The target is DhaM, the phosphoryl donor subunit of PEP-dependent dihydroxyacetone kinase 2 from Listeria innocua serovar 6a: MISIVLVSHSQKITEGLQEMIVEMVGDTVHIISSGGTGDGRLGTNALMIADNIATCTNSEHIYIFCDIGSAILSAETALELLDTELLEKTTIIDAPLVEGAFTAAVQSLVNPSKEAILQELTNVH

The starting binder is a 115-residue nanobody: QLQLVESGGGLVQAGGSMRLSCAASRNDIKLLVGWHRQAPGKQRELVAKIFRGDSNEADSVKGRFTISRDNTKNTVYLQMNSLKVEDTAVYYCAAFSLDLFSFYWGQGTQVTVSS

Computed backbone of the complex, before any changes:
């Protein structure tokens, strides 16, 4: 089982994307909405992102997708907050948020290995 | 473009069986196909999904419904057995193509299970 963590300045963006992915793939992959500040404002919150990653204890690997620049910086900061075990199984993916997250989720239905998922992600622009 | 053509819906007595079909207009090995349903007054729910050789049915229908695919006909089936009145709903075929990066929805087909 894999986890996908969605990061954006907007909680509504990451919640909407989570809903879309779950509608198509069901509950076979964990989709975590981590957009916004946690208090309803626009922005990012690296501590909240790290806390959400920490809930993925049963995941073989954790993939983070971000929409734009400062969201990426917050995800990178969140990685600095992780213990070694979580850090080793967490990857920030350089791919568009919507296309990348969908690709990882669908590919995991056939082969959830990190190698297979990363290979499929090379086809996303 | 990809087209989805649904067939097989209608009226059936409780305890009966029915098979829904969703034919795709082209062969797409990177096509995730799902059957969804929406009963009156309920939210739409995913009932079953299939991607390549991997499939899953929702817990609410597991053991009674089976999704399958015939690659030679580019068609996905939903076999519905032991039908109950609560299975009455509009059933939708939906797909997502990784190659086209696009969603496709059928128009829906009514399944009515009478007691």
């Amino acid at each position: 089982m894999i986890s996908i963590v969605l990061v954006s300045h907007s909680q509504k963006i990451t919640e909407g994307l989570q809903e879309m992915i779950v509608e198509m793939v069901g509950d076979t992959v964990h989709i975590i909405s981590s957009g916004g500040t946690g208090d309803g404002r626009l922005g990012t919150n690296a501590l909240m992102i790290a806390d959400n990653i920490a809930t993925c204890t049963n995941s073989e690997h954790i993939y983070i997708f971000c929409d734009i620049g400062s969201a990426i910086l917050s995800a990178e900061t969140a990685l600095e907050l992780l213990d070694t075990e979580l850090l080793e199984k967490t990857t920030i993916i350089d791919a568009p948020l919507v296309e990348g997250a969908f690709t990882a989720a669908v590919q995991s239905l056939v082969n959830p290995s990190k190698e297979a998922i990363l290979q499929e992600l090379t086809n996303v622009h | 473009q990809l087209q989805l053509v649904e067939s097989g819906g209608g009226l059936v007595q409780a305890g009966g069986s029915m098979r829904l079909s969703c034919a795709a207009s082209r062969n797409d090995i990177k096509l995730l196909v799902g059957w969804h349903r929406q009963a009156p007054g309920k939210q739409r729910e995913l009932v079953a999904k299939i991607f390549r050789g991997d499939s899953n049915e929702a817990d609410s229908v597991k053991g009674r419904f089976t999704i399958s695919r015939d690659n030679t006909k580019n068609t996905v089936y939903l076999q519905m057995n032991s039908l109950k009145v609560e299975d009455t709903a509009v059933y939708y075929c939906a797909a997502f193509s990784l190659d086209l990066f696009s969603f496709y929805w059928g128009q829906g087909t009514q399944v009515t299970v009478s007691s």

The site is largely helical. Target residues M20, M24, V25, F102, V106, L109 and V110 offer a hydrophobic surface, accompanied by the acidic E23, E99 and E120. Numbering runs sequentially along each chain and follows no antibody scheme.

All structures and outcomes here come from computation, not from experiment. Each trial mutates the best design so far, called the reference.

## Trial 1: position 54

Does changing D to L at position 54 improve on the starting design? No, predicted binding is on par. This CDR2 aspartate only grazes target L109 and V110, while leucine rests against V110. Elsewhere, binder F101 reaches target N123, but binder D99 comes near the like-charged target E120, perhaps offsetting the gains. The mutation is dropped.

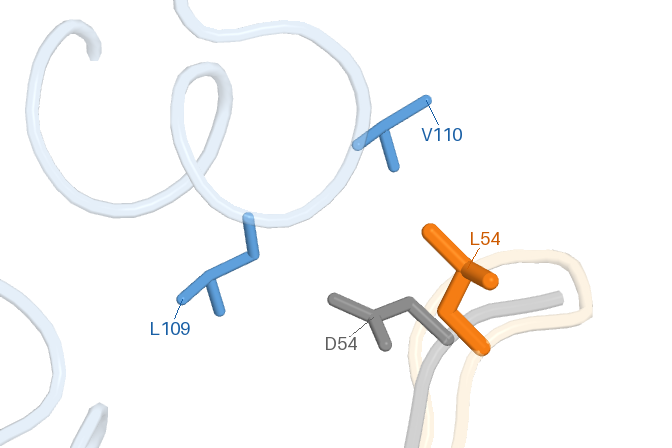
D to L at position 54 near target L109 and V110, with the old side chain gray, the new one orange and target residues blue. In every panel, a dashed line is a polar contact in that particular model; the discussion ignores those that don't recur across predictions.

## Trial 2: positions 32, 51, 52 and 103

After L to F at position 32, F to L at 51, R to S at 52 and F to Q at 103, how well does the nanobody bind? About as well as before, the prediction says, so the reference stays.

In CDR1, F32 adds target V25 to the leucine's contacts with M24, V106 and L109. The other three mutations each give something up: position 51 loses target V106, 52 loses target V110, and 103 loses target M20. Gains and losses may roughly cancel.

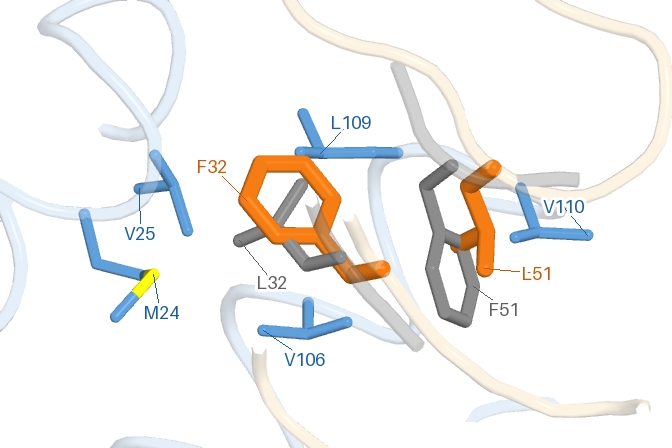
L to F at position 32 and F to L at 51, with target M24, V25, V106, L109 and V110.

## Trial 3: positions 32, 51, 53 and 57

Would you agree that L to A at position 32, F to Y at 51, G to D at 53 and E to Y at 57 make a better binder? The prediction disagrees: the variant fares far worse and is discarded.

In the reference, L32 lies against target M24, V106 and L109, and F51 against target V106 and V110, while G53 and E57 make no lasting contact. Alanine may leave the hydrophobic surface poorly covered, but the variant cannot be placed reliably, and no single mutation can be blamed.

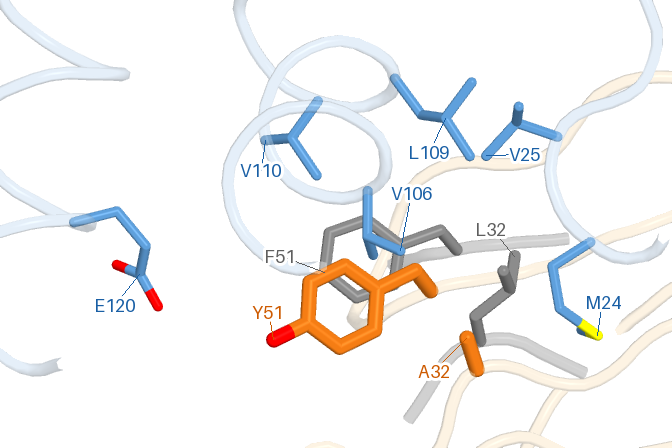
L to A at position 32 and F to Y at 51, with target residues including M24, V106, L109 and V110.

## Trial 4: positions 31, 51, 54 and 103

Does a variant with L to V at position 31, F to Y at 51, D to G at 54 and F to W at 103 outperform the reference? No, it is predicted to fall far short and is set aside.

Binder L31 and D54 have little contact to lose, whereas F103 in CDR3 sits against target M20, M24 and F102. Tryptophan might be too bulky there, though with four mutations and no dependable model of the complex, that is a guess.

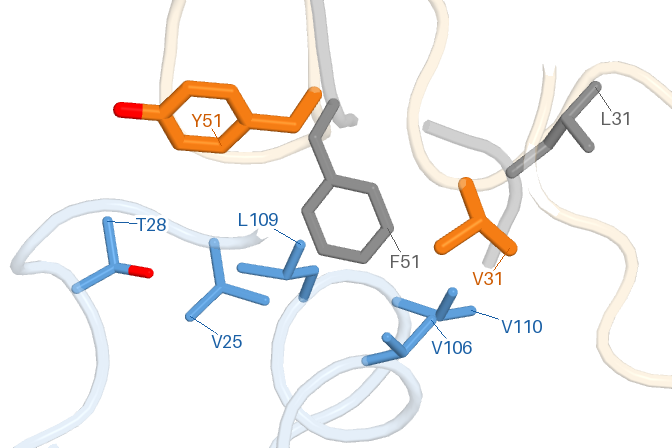
F to Y at position 51 and L to V at 31, with the old binder overlaid on the new pose near target V25, T28, V106, L109 and V110.

## Trial 5: position 55

How does the binder fare after S to A at position 55? It is predicted to bind better and becomes the reference. Neither side chain at this CDR2 position touches the target steadily. Binder K49 gains a hydrogen bond to target T28, while binder L32 loses target L109. The benefit may be indirect, through the shape of the loop.

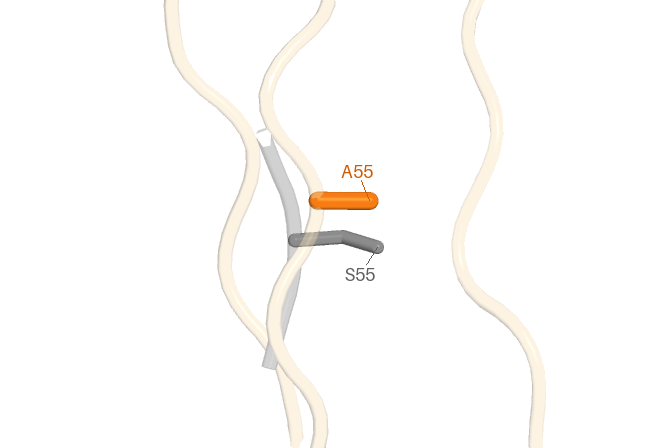
S to A at position 55, with no target residue near enough to draw.

## Trial 6: position 51

Would you agree that F to Y at position 51, by itself, makes a better binder? The prediction agrees, and the tyrosine is carried forward with A55.

Both rings lie against target V106 and V110, so the contacts do not explain the gain. This mutation also appears in trials 3 and 4, which suggests that those setbacks come from its companions or from the absence of A55.

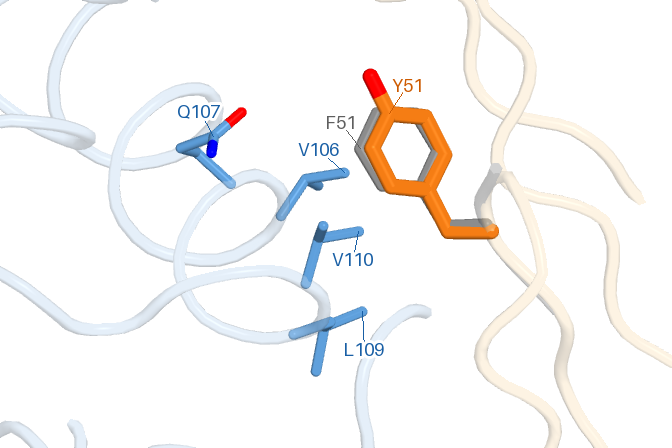
F to Y at position 51, with target V106, Q107, L109 and V110.

## Trial 7: position 30

Does changing K to R at position 30 beat the reference? No, computed binding is far worse, and lysine stays. Either residue forms a salt bridge from CDR1 to target E120. Meanwhile, binder L98 loses target T103 and binder F96 gains target M24. These shifts hardly explain so large a drop, but keeping the charge evidently does not make a mutation safe.

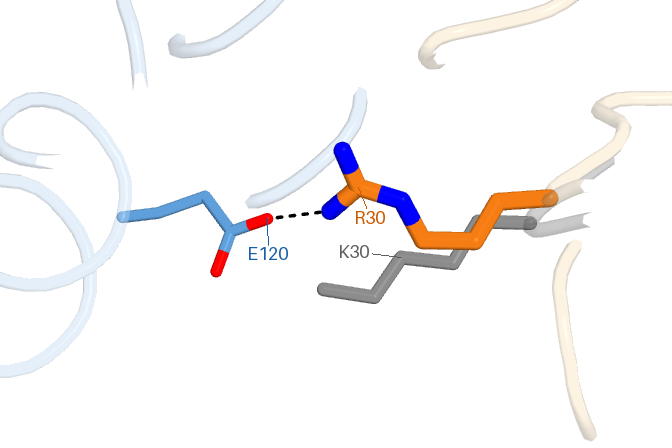
K to R at position 30, with target E120.

## Trial 8: positions 29, 53, 99 and 101

After I to D at position 29, G to D at 53, D to G at 99 and F to M at 101, how well does the nanobody bind? Better than before, by prediction, and all four mutations enter the reference.

Only position 101 touches the target steadily, with methionine meeting target E99 as phenylalanine does. Binder L98 gains target E120, and binder R52 loses its packing against target V110. Removing the binder's D99 may ease the approach of CDR3 to an acidic region, but no mutation is tested alone here.

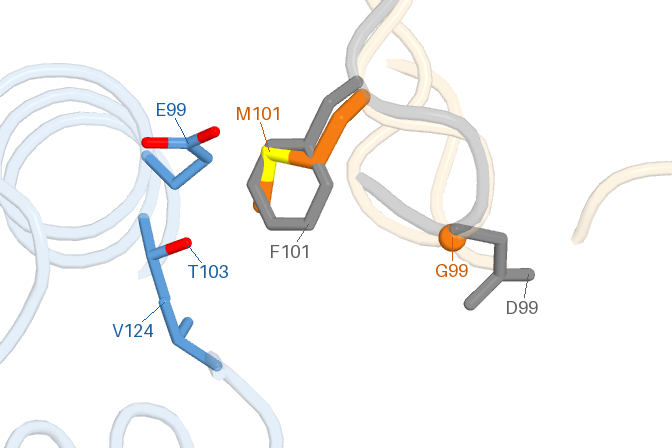
F to M at position 101 and D to G at 99, with target E99, T103 and V124.

## Trial 9: positions 30, 54, 95 and 103

Suppose someone claims that K to Y at position 30, D to I at 54, A to W at 95 and F to M at 103 improve binding. Would you agree? The predicted result is far worse, so the reference stands.

Tyrosine cannot keep the salt bridge to target E120. Tryptophan adds bulk where A95 just brushes target M24, and position 103 gives up the ring that meets target M20, M24 and F102. Any of these could hurt, but the modelled placement is too uncertain to say which.

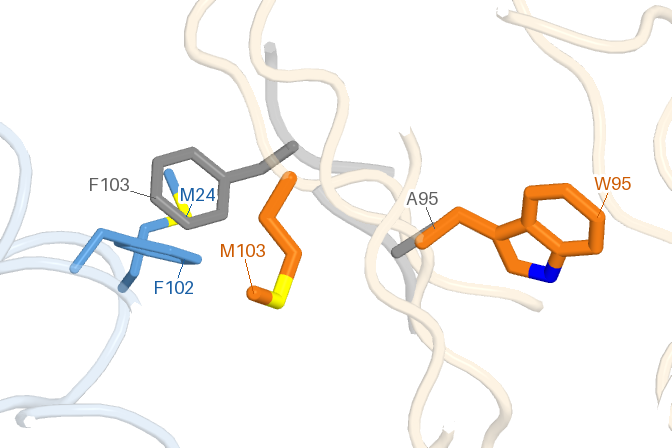
F to M at position 103 and A to W at 95, with the old binder overlaid on the new pose near target M24 and F102.

## Trial 10: positions 49, 52, 54 and 96

Do K to F at position 49, R to L at 52, D to M at 54 and F to Y at 96 together outperform the reference? No, expected binding is about equal, and none is kept.

Binder F49 still covers target V25 and L109 but cannot make lysine's hydrogen bonds to the V25 backbone and T28. Binder L52 settles against target V110 and binder Y96 hydrogen-bonds to target T103, while position 54 loosens from target L109. The new contacts seem only to replace those lost.

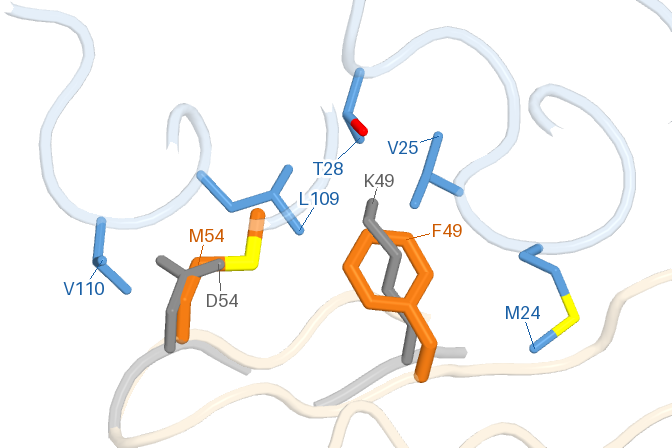
K to F at position 49 and D to M at 54, with target M24, V25, T28, L109 and V110.

## Trial 11: positions 30, 49, 54 and 94

How well does the design bind after K to R at position 30, K to W at 49, D to I at 54 and A to L at 94? Far less well, according to the prediction, so it is dropped.

Binder W49 keeps the hydrogen bond to the target V25 backbone but not the one to T28, and binder L94 presses against target M24. Binder L32 loses target V106, and binder L98 again loses target T103. Since R30 is damaging alone, the other mutations need not be responsible.

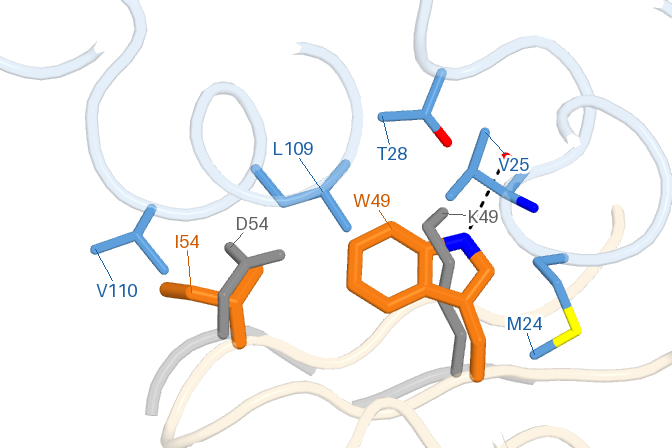
K to W at position 49 and D to I at 54, with target M24, V25, T28, L109 and V110.

## Trial 12: position 101

Would you agree that M to Y at position 101 gives a better binder? The prediction says it is far worse, and methionine remains.

Tyrosine keeps target E99, reaches V124 and hydrogen-bonds to the backbone of N123. However, binder H36, K49 and L98 lose contacts with target E23, T28 and E120, respectively. Accommodating the tyrosine may shift the whole nanobody, costing more than it gains locally.

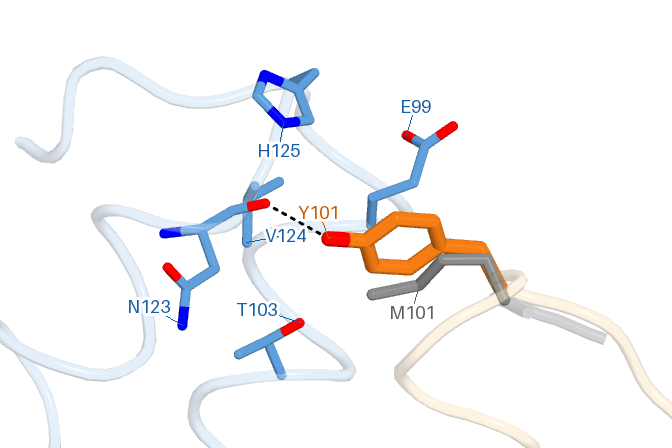
M to Y at position 101, with target E99, T103, N123, V124 and H125.

## Trial 13: positions 28, 30, 54 and 99

Does a variant with D to I at position 28, K to R at 30, D to G at 54 and G to D at 99 surpass the reference? No, it is predicted to underperform and is not kept.

Positions 28 and 99 make no steady contact, and G54 only skims target L109, where aspartate packs. Binder R52 joins R30 in pairing with target E120, while binder L98 loses that residue. The extra salt bridge may soften the cost of R30, though this is untested.

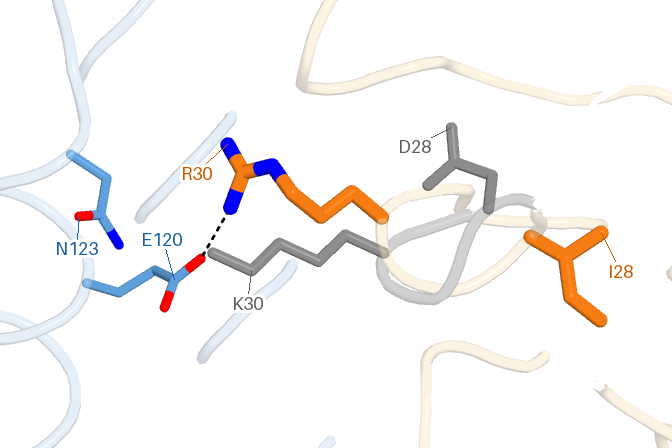
K to R at position 30 and D to I at 28, with target E120 and N123.

## Trial 14: position 52

After R to N at position 52, how well does the nanobody bind? Less well, by prediction, so arginine stays. It only grazes target Q107 and V110, whereas asparagine rests against V110, and binder L32 and Y51 both gain target L109. The added contacts leave the decline unexplained.

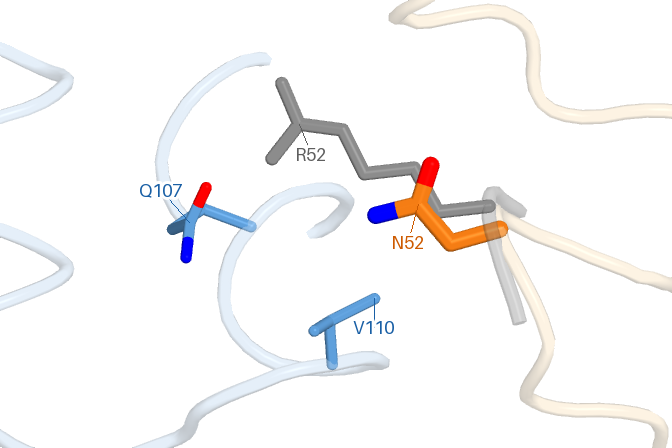
R to N at position 52, with target Q107 and V110.

## The resulting design

The best design comes from trial 8 and is predicted to bind far better than the start, with a confidently modelled interface. It carries D29, Y51, D53, A55, G99 and M101: QLQLVESGGGLVQAGGSMRLSCAASRNDDKLLVGWHRQAPGKQRELVAKIYRDDANEADSVKGRFTISRDNTKNTVYLQMNSLKVEDTAVYYCAAFSLGLMSFYWGQGTQVTVSS

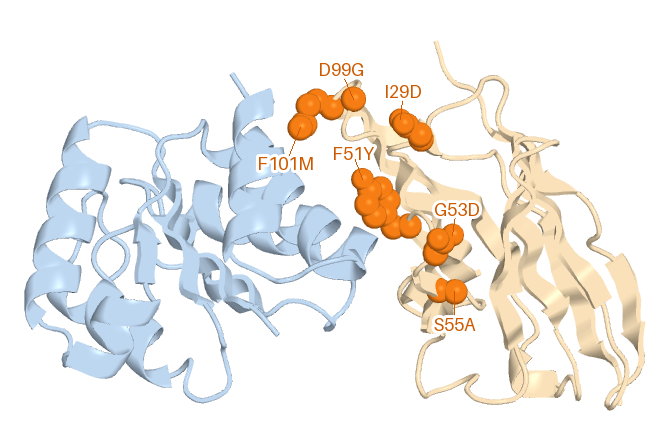
The final complex, with the target pale blue, the binder pale orange and side chains that differ from the start as orange spheres.

The predictions favor hydrophobic or aromatic side chains over the target's helices. Binder L32, Y51, F96, L98 and F103 together cover target M20, M24, F102, T103, V106 and V110. Charged residues add polar contacts: binder K30 pairs with target E120, framework R44 pairs with target E23, and binder K49 hydrogen-bonds to the target's V25 backbone and T28. Framework H36 and W105 also lean on target E23.

Single mutations favor lysine over arginine at binder position 30, tyrosine over phenylalanine at 51, arginine over asparagine at 52, alanine over serine at 55 and methionine over tyrosine at 101. R30 and Y101 are the clearest choices to avoid. Shrinking L32 or adding bulk at 95 or 103 looks risky, though only from combined mutations. On this target, extra local contacts often fail to improve predicted binding, so each mutation is best judged across the whole interface.